# Designing an antibody against a plant cupin domain

How does an antibody grip a patch of β-strands and short loops where many side chains are small or charged? Such a surface offers exposed backbone for hydrogen bonding and some nonpolar area for packing, but each polar group buried needs a partner to replace the water it loses. The target here is an (S)-ureidoglycine aminohydrolase cupin domain-containing protein from Mesangiospermae, possibly just one domain of it.

Target sequence: MFVWGCSPGKYQLKFDAQETCYLLRGKVKVYRKNSSEMISEFGAGDLVILPEGLSCTWDVSVAVDKHYKFESSSSS

Starting antibody Fv: VH: QVQLQESGPGLVKPSQTLSLTCSFSGFSLSTSDMIFGWIRQPSGKGLEWLAHIYSDDDKYYNPSLKSRLTISKDTSKNQVSLKITSVTAADTAVYFCAHLRQLYAYFDYWGQGTLVTVSS VL: DIQMTQSTSSLSASVGDRVTITCRASQSISKYLNWYQQKPGKAVKLLIYYADKLESGVPSRFSGSGSGTDYTLTISSLQQEDFATYFCQQAYQLPYTFGQGTKLEIK

Predicted complex (target, then binder):
Amino acid sequence: MFVWGCSPGKYQLKFDAQETCYLLRGKVKVYRKNSSEMISEFGAGDLVILPEGLSCTWDVSVAVDKHYKFESSSSS
Amino acid sequence: QVQLQESGPGLVKPSQTLSLTCSFSGFSLSTSDMIFGWIRQPSGKGLEWLAHIYSDDDKYYNPSLKSRLTISKDTSKNQVSLKITSVTAADTAVYFCAHLRQLYAYFDYWGQGTLVTVSS
Amino acid sequence: DIQMTQSTSSLSASVGDRVTITCRASQSISKYLNWYQQKPGKAVKLLIYYADKLESGVPSRFSGSGSGTDYTLTISSLQQEDFATYFCQQAYQLPYTFGQGTKLEIK
């Protein structure tokens, strides 16, 4: 389990593995990479699953503090 | 050497458009490191964030002024510009350009500021 | 919008003094708070980011602390070059807002 935080801003993100995260705080709009199309929105108290291979932009309007872990796409 | 330098008209008449230019140099090229904004300070008052622009041309404006503001950039000249339409005496201020760093949204480098007076 | 209040607008101190400047947010900002120094005719300088992280090149006599709504900037041994106005800025939510400033005058 990892922790991460950021101020408002625009962040280009790529998820090389599936990420499960819990937002302690924040307000985020998610856009497809290089697009104005909003594909998701989430905030404080949400449990969010970010699929492996996702390339997106996070538009953060309230600072994000999250706990997260990576999931393998295959398990033994 | 990082440098930012504002250029402005000094004096503007009410109802006209105020145009500002910021010339910057000394930054290492990186898409995430090229965020510039404008902050103003009316005489004897606090600082007010106006707008900032990302290298991919996304723009964010202070909602209290958004209908009057236009921020733009000219990458070939290393310049960022701000226009404020329909100015009044309330727009009299020292105008700063500044570089914005992400994760903690702080302005690590500022210009020295340029005074703009709106005189009726 | 988050209002940032610096309760002291002007403060006098002597060279060598410990000086504390305070900043209060209208809601919790979770350490997303930056401090700046402004001198007349000079570019504004960043001192502290994320409440307590010292910017590169800033003298170690400057430090920051705080959490929630209440934050402080401390100068451990005041120098003549520290005469300036100090501003806090919240980085928690847009629009970014600044305190009105605390002017530090050296006796």
């Amino acid at each position: 389990m990892f922790v991460w935080g950021c101020s408002p801003g625009k962040y280009q993100l790529k998820f090389d593995a599936q990420e499960t995260c819990y937002l302690l705080r924040g307000k985020v709009k998610v856009y497809r990479k290089n697009s104005s199309e909003m594909i998701s929105e989430f905030g404080a108290g949400d449990l969010v699953i970010l699929p492996e291979g996702l390339s997106c932009t996070w538009d953060v309007s309230v600072a994000v503090d999250k706990h997260y872990k990576f999931e393998s796409s295959s398990s033994s | 050497q990082v440098q930012l330098q504002e250029s402005g008209p000094g004096l503007v008449k009410p109802s006209q458009t105020l145009s500002l230019t910021c010339s910057f140099s000394g930054f290492s090229l990186s898409t995430s490191d090229m965020i510039f904004g404008w902050i103003r300070q009316p005489s004897g008052k606090g600082l007010e964030w106006l707008a900032h622009i990302y290298s991919d041309d996304d723009k964010y404006y202070n909602p209290s002024l958004k209908s009057r503001l236009t921020i733009s950039k000219d990458t070939s000249k290393n310049q960022v510009s701000l226009k404020i339409t329909s100015v009044t005496a309330a727009d009299t201020a020292v105008y700063f350009c500044a570089h914005l760093r992400q994760l903690y949204a702080y302005f690590d480098y500022w210009g020295q500021g340029t005074l703009v007076t709106v005189s009726s | 919008d988050i209002q940032m209040t610096q309760s002291t607008s002007s403060l006098s101190a002597s060279v060598g003094d410990r000086v504390t400047i305070t900043c209060r947010a209208s809601q919790s900002i979770s350490k997303y708070l930056n401090w700046y120094q402004q001198k007349p005719g000079k570019a504004v300088k960043l001192l502290i980011y994320y409440a307590d992280k010292l910017e590169s090149g800033v003298p170690s006599r400057f430090s920051g602390s705080g959490s929630g709504t209440d934050y402080t900037l401390t100068i451990s041994s005041l120098q003549q070059e520290d005469f300036a106005t100090y501003f806090c800025q919240q980085a928690y939510q847009l629009p970014y807002t600044f305190g009105q400033g605390t002017k530090l005058e050296i006796k």

All structures and binding outcomes here are computational predictions, and none comes from an assay. Numbering runs sequentially along each chain, without an antibody numbering scheme. Each variant is built on, and compared with, the best design so far, called the reference.

## The heavy-chain loops

Relative to the starting reference, is a variant with tryptophan in place of heavy-chain Tyr54 and glycine in place of heavy-chain Gln102 a tighter or a looser binder?

Result: Much looser, by prediction. Both original residues hydrogen-bond to the backbone of target Lys10, with Tyr54 also resting against that lysine and Gln102 against target Tyr11. The variant has no reliable binding pose. Tryptophan lacks the hydroxyl and glycine the entire side chain, so either loss could be responsible.

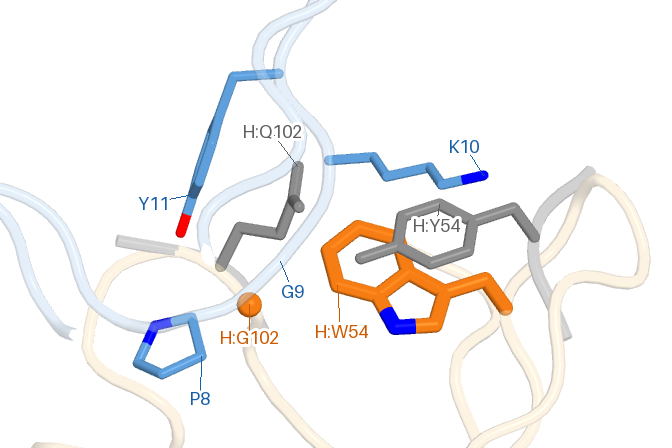
Tryptophan and glycine (orange) in place of heavy-chain Tyr54 and Gln102 (gray), with target Lys10 and Tyr11 (blue). In every panel, a dashed line is a polar contact in that particular model; the text counts only contacts that most of the models share.

Where does a variant with asparagine in place of heavy-chain Tyr60 and lysine in place of heavy-chain Ala105 land relative to the reference?

Result: Far below it in predicted binding. Tyr60 hydrogen-bonds to target Asp59, while Ala105 only grazes target Ser7. Asparagine may be too short to reach, or lysine may crowd the interface, but the variant's placement is too uncertain to tell.

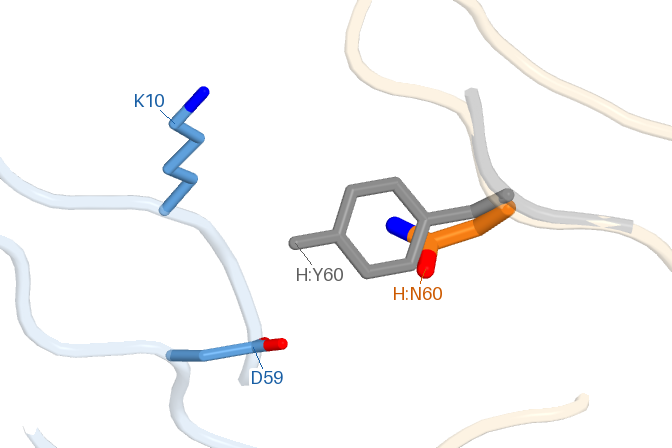
Asparagine in place of heavy-chain Tyr60, overlaid on the earlier pose with target Lys10 and Asp59.

Would you expect valine in place of heavy-chain Gln102 and tryptophan in place of heavy-chain Leu103 to destabilise the complex?

Result: Yes, it is likely to be greatly destabilised. In CDR-H3, Leu103 nestles against target Trp4 and Tyr11 while its backbone hydrogen-bonds to target Ser7. No dependable pose emerges for the variant. Valine cannot make glutamine's side-chain hydrogen bond, and tryptophan may overfill the leucine's space.

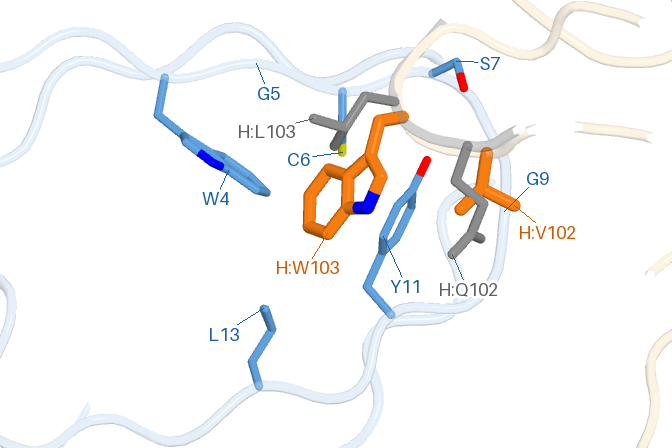
Valine and tryptophan in place of heavy-chain Gln102 and Leu103, with target Trp4, Ser7 and Tyr11.

Does glutamate in place of heavy-chain Gln102, with phenylalanine in place of heavy-chain Leu103, make a tighter or a looser binder?

Result: Predicted binding is much looser. Again the pose is unresolved. Glutamate has glutamine's shape but carries a charge and loses the amide donor, which may suit the target's Lys10 backbone poorly. Phenylalanine's rigid ring could also fit badly beside target Trp4.

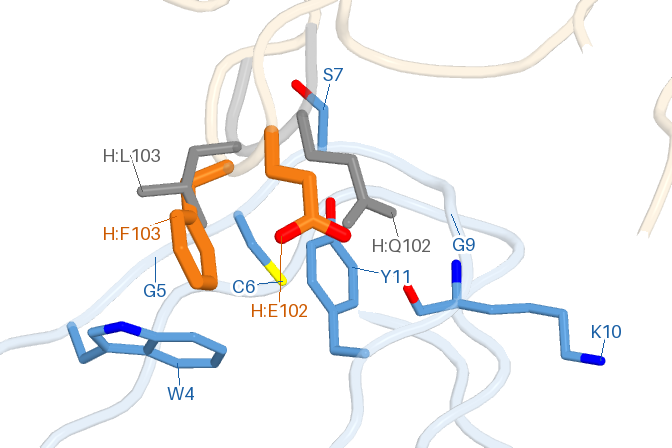
Glutamate and phenylalanine in place of heavy-chain Gln102 and Leu103, with target Trp4, Lys10 and Tyr11.

## The light-chain loops and their heavy-chain neighbours

Where does a variant with asparagine in place of heavy-chain Leu103 and leucine in place of light-chain Tyr92 land?

Result: Far below the reference in computed binding. Tyr92 lies against target Arg25, Val62 and Ala63, pairing its backbone with that of Ala63. The variant cannot be placed with confidence. Leucine may cover this surface less well, while asparagine brings a polar group to the target's aromatic patch.

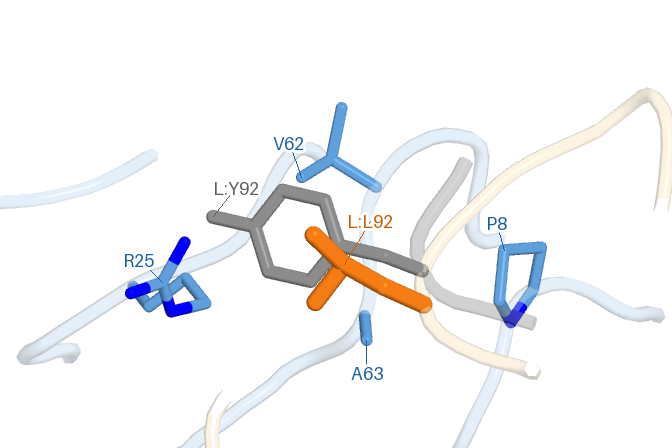
Leucine in place of light-chain Tyr92, with target Arg25, Val62 and Ala63.

Would you expect phenylalanine in place of light-chain Tyr32 and isoleucine in place of light-chain Leu94 to destabilise the complex?

Result: Yes, it is likely destabilised. Besides packing broadly, Tyr32 hydrogen-bonds to target Asp65 and the backbones of target Cys6 and Val64. Leu94 leans on target Pro8. The missing hydroxyl is a plausible cause, though the new pose is uncertain and isoleucine's different branching may contribute.

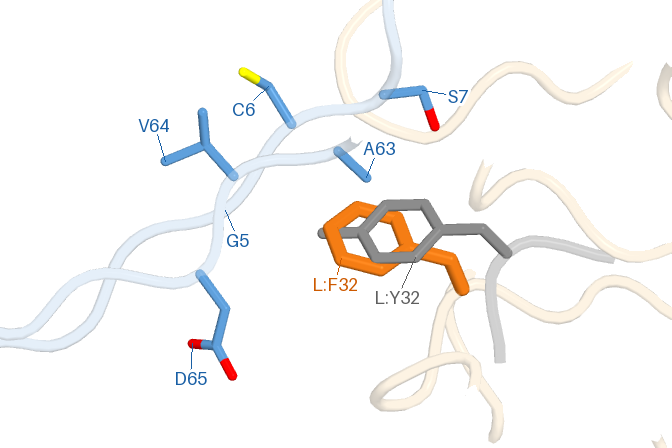
Phenylalanine in place of light-chain Tyr32, with target Cys6, Val64 and Asp65.

Is a variant with tyrosine in place of heavy-chain Asp56 and histidine in place of light-chain Ser30 a tighter or a looser binder?

Result: Tighter, by prediction, and it replaces the starting design as the reference. Tyr56 packs against target Gln12, which aspartate only brushed. His30 still lies against target Arg25 but lacks serine's hydrogen bond, and heavy-chain Leu103 loses its packing with target Tyr11. Added surface from either ring may outweigh those losses.

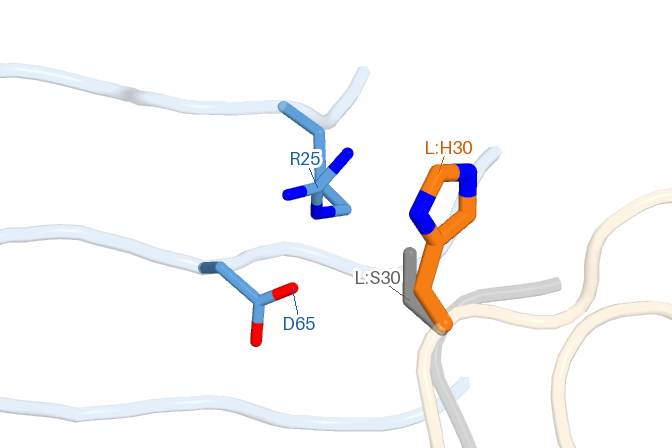
Histidine in place of light-chain Ser30, with target Arg25 and Asp65.

Where does a variant with aspartate in place of heavy-chain Tyr56 and glutamate in place of light-chain Leu94 land?

Result: Above the reference in predicted binding, so both substitutions carry forward alongside light-chain His30. The restored Asp56 trades packing against target Gln12 for a salt bridge with target Lys10. Leu94 had only a glancing contact with target Pro8, whereas Glu94 packs against it and forms a backbone-to-backbone hydrogen bond with target Ser61.

Heavy-chain Tyr54 and Leu103 regain packing with target Lys10 and Tyr11 respectively, while heavy-chain Tyr60 loses packing with that lysine. Since Asp56 is a reversion, position 94 seems the likelier source of the gain, though it is not isolated.

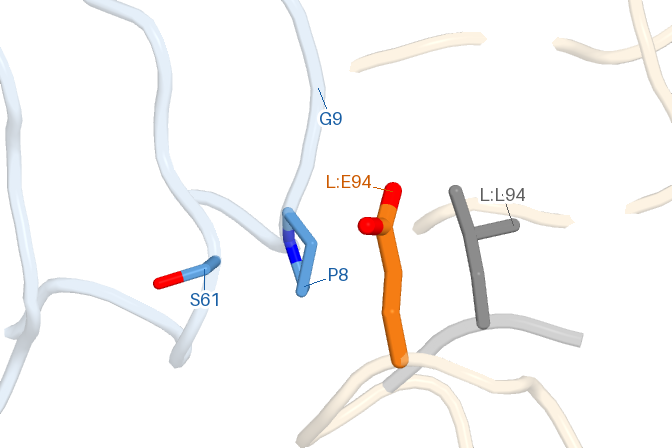
Glutamate in place of light-chain Leu94, with target Pro8 and Ser61.

## Around target Lys10 and Ser61

Would you expect glutamate in place of heavy-chain Asp56 and tyrosine in place of heavy-chain Asp58 to destabilise the complex?

Result: Yes, it is predicted to be less stable. Both CDR-H2 aspartates form salt bridges with target Lys10. The variant adopts a different pose, with Glu56 skimming target Pro8 and Tyr58 lying on target Pro8 and Gly9. This packing apparently fails to repay the lost charge pairing.

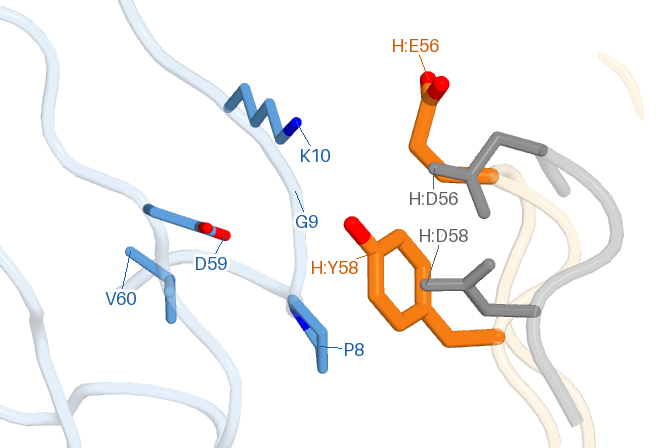
Glutamate and tyrosine in place of heavy-chain Asp56 and Asp58, with target Pro8, Gly9 and Lys10 and the old binder overlaid on the new pose.

Does glutamate in place of heavy-chain Tyr60, with leucine in place of heavy-chain Gln102, make a tighter or a looser binder?

Result: Much looser, as modelled. No trustworthy pose is found. Glutamate may repel target Asp59, to which the tyrosine hydrogen-bonds. Leucine might still pack against target Tyr11, but its side chain cannot bond to the target's Lys10 backbone.

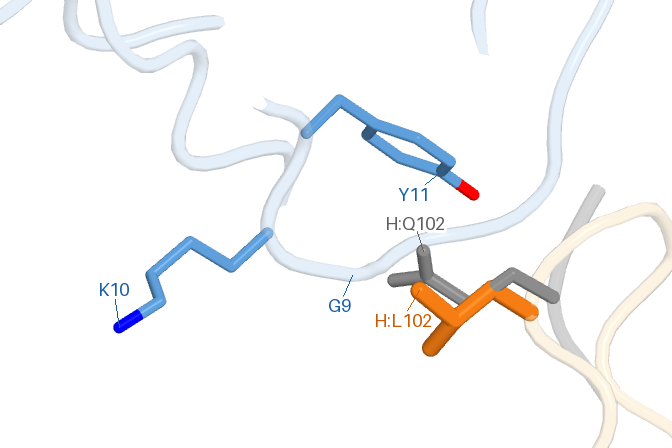
Leucine in place of heavy-chain Gln102, overlaid on the earlier pose with target Lys10 and Tyr11.

Where does a variant with phenylalanine in place of light-chain Tyr92 and leucine in place of light-chain Glu94 land?

Result: Far below the reference in predicted binding. Phe92 keeps tyrosine's contacts, and heavy-chain Leu103 gains packing with target Cys6. Leu94 still meets target Pro8 but loses the backbone bond to target Ser61. That points toward position 94, although the contacts hardly explain so large a drop, and Tyr92's hydroxyl may matter too.

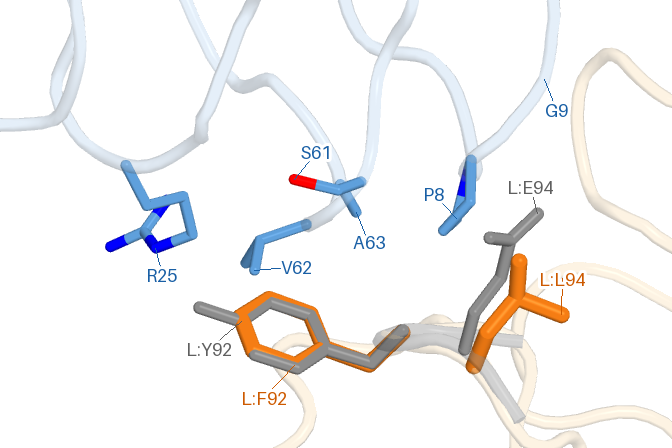
Phenylalanine and leucine in place of light-chain Tyr92 and Glu94, with target Pro8, Arg25, Ser61 and Ala63.

Would you expect glutamate in place of heavy-chain Tyr106 and aspartate in place of light-chain Glu94 to destabilise the complex?

Result: No, it is predicted to be stabilised, and this variant becomes the reference. Asp94 keeps the backbone bond to target Ser61 and shifts its packing from target Pro8 to that serine. Position 106 has no steady target contact before or after.

Heavy-chain Tyr60 gains packing with target Lys10, and heavy-chain Leu103 with target Trp4 and Cys6. In exchange, Leu103 loses a hydrogen bond to target Ser7, light-chain His30 loses one it had acquired with target Arg25, and light-chain Gln93 eases off target Val62. The shorter acid may seat the loops better, or Glu106 may act indirectly.

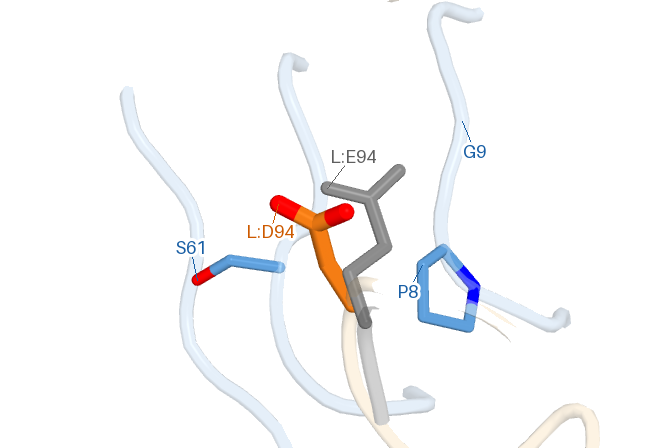
Aspartate in place of light-chain Glu94, with target Pro8 and Ser61.

## Both sides of the target's Ser7–Pro8 loop

Is a variant with arginine in place of heavy-chain Tyr60 and tyrosine in place of light-chain His30 a tighter or a looser binder?

Result: Neither; predicted affinity roughly matches the reference, which stays. Tyr60 now spans target Pro8, Gly9 and Lys10 and hydrogen-bonds to the backbone of target Val60. Arginine exchanges these contacts for a salt bridge with target Asp59, perhaps an even trade. Tyr30 rests against target Arg25 as histidine does.

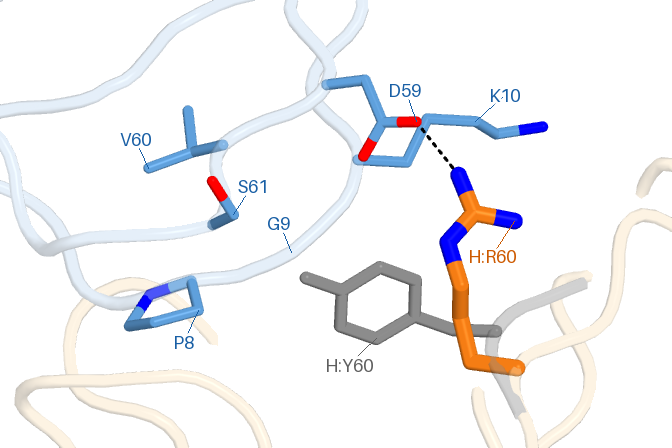
Arginine in place of heavy-chain Tyr60, with target Pro8, Lys10, Asp59 and Val60.

Where does a variant with leucine in place of heavy-chain Tyr54 and isoleucine in place of heavy-chain Leu103 land?

Result: Far below the reference in computed binding. Leu54 touches target Lys10 without bonding to its backbone. Ile103 holds on to target Cys6 and Ser7 but loses Trp4 and Tyr11. Heavy-chain Tyr60 also leaves target Lys10, while light-chain Gln93 regains target Val62. Hydrophobicity alone seems insufficient without the matching shape and hydrogen bonds.

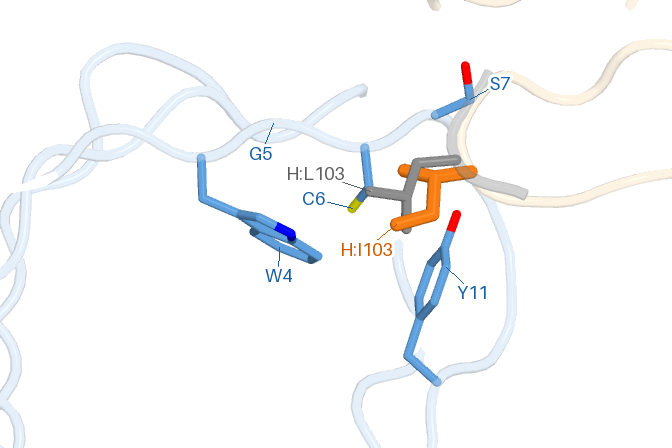
Isoleucine in place of heavy-chain Leu103, with target Trp4, Cys6 and Tyr11.

Would you expect glutamine in place of heavy-chain Tyr104 and phenylalanine in place of light-chain Gln93 to destabilise the complex?

Result: Yes, severe destabilisation is predicted. Tyr104 bonds to target Ser7 through its own backbone, and Gln93 only brushes target Pro8, Ser61 and Val62. The variant has no well-defined pose. These contacts do not explain the drop; altered loop shape or crowding might.

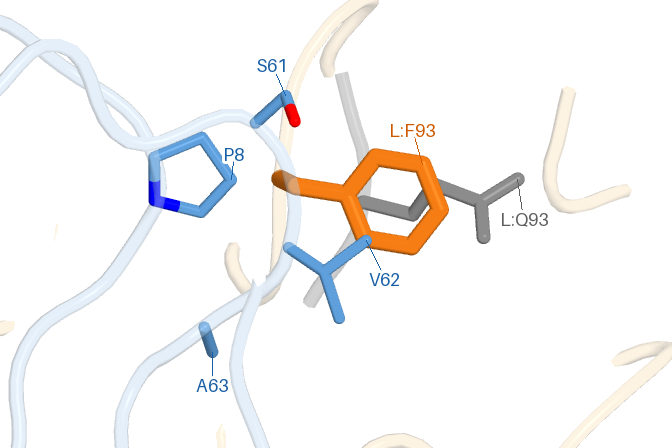
Phenylalanine in place of light-chain Gln93, overlaid on the earlier pose with target Pro8, Ser61 and Val62.

## The whole interface

The best design overall carries histidine in place of light-chain Ser30, aspartate in place of light-chain Leu94 and glutamate in place of heavy-chain Tyr106. It is predicted to bind far better than the start, through a confidently modelled interface.

Final sequence: VH: QVQLQESGPGLVKPSQTLSLTCSFSGFSLSTSDMIFGWIRQPSGKGLEWLAHIYSDDDKYYNPSLKSRLTISKDTSKNQVSLKITSVTAADTAVYFCAHLRQLYAEFDYWGQGTLVTVSS VL: DIQMTQSTSSLSASVGDRVTITCRASQSIHKYLNWYQQKPGKAVKLLIYYADKLESGVPSRFSGSGSGTDYTLTISSLQQEDFATYFCQQAYQDPYTFGQGTKLEIK

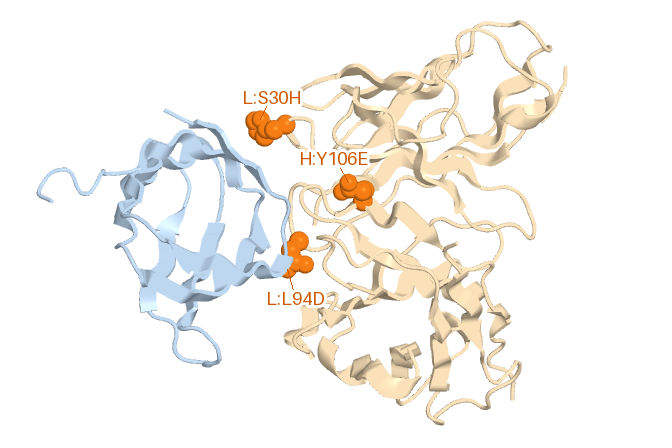
The final complex, with the target pale blue, the binder pale orange and side chains that differ from the start as orange spheres.

Because substitutions come in pairs, preferences at single positions remain inferences. The predictions favor side chains that hydrogen-bond to the target's exposed backbone: heavy-chain Tyr54 and Gln102, and light-chain Tyr32. Light-chain Tyr96 does likewise at target Pro8, though it is never varied. They also favor leucine at heavy-chain 103, fitted against target Trp4, Cys6 and Tyr11, with its backbone and that of heavy-chain Tyr104 holding target Ser7.

Around this core, the predictions favor aspartates at heavy-chain 56 and 58 near target Gln12 and Lys10, tyrosine at light-chain 92, and an acidic residue at light-chain 94 whose backbone pairs with target Ser61. There is some latitude at light-chain 30, for histidine or tyrosine, and at heavy-chain 60, for tyrosine or arginine. They disfavor removing the core's hydroxyls or amide, reshaping heavy-chain Leu103, placing an acid beside target Asp59, and giving up the charge pairing with target Lys10.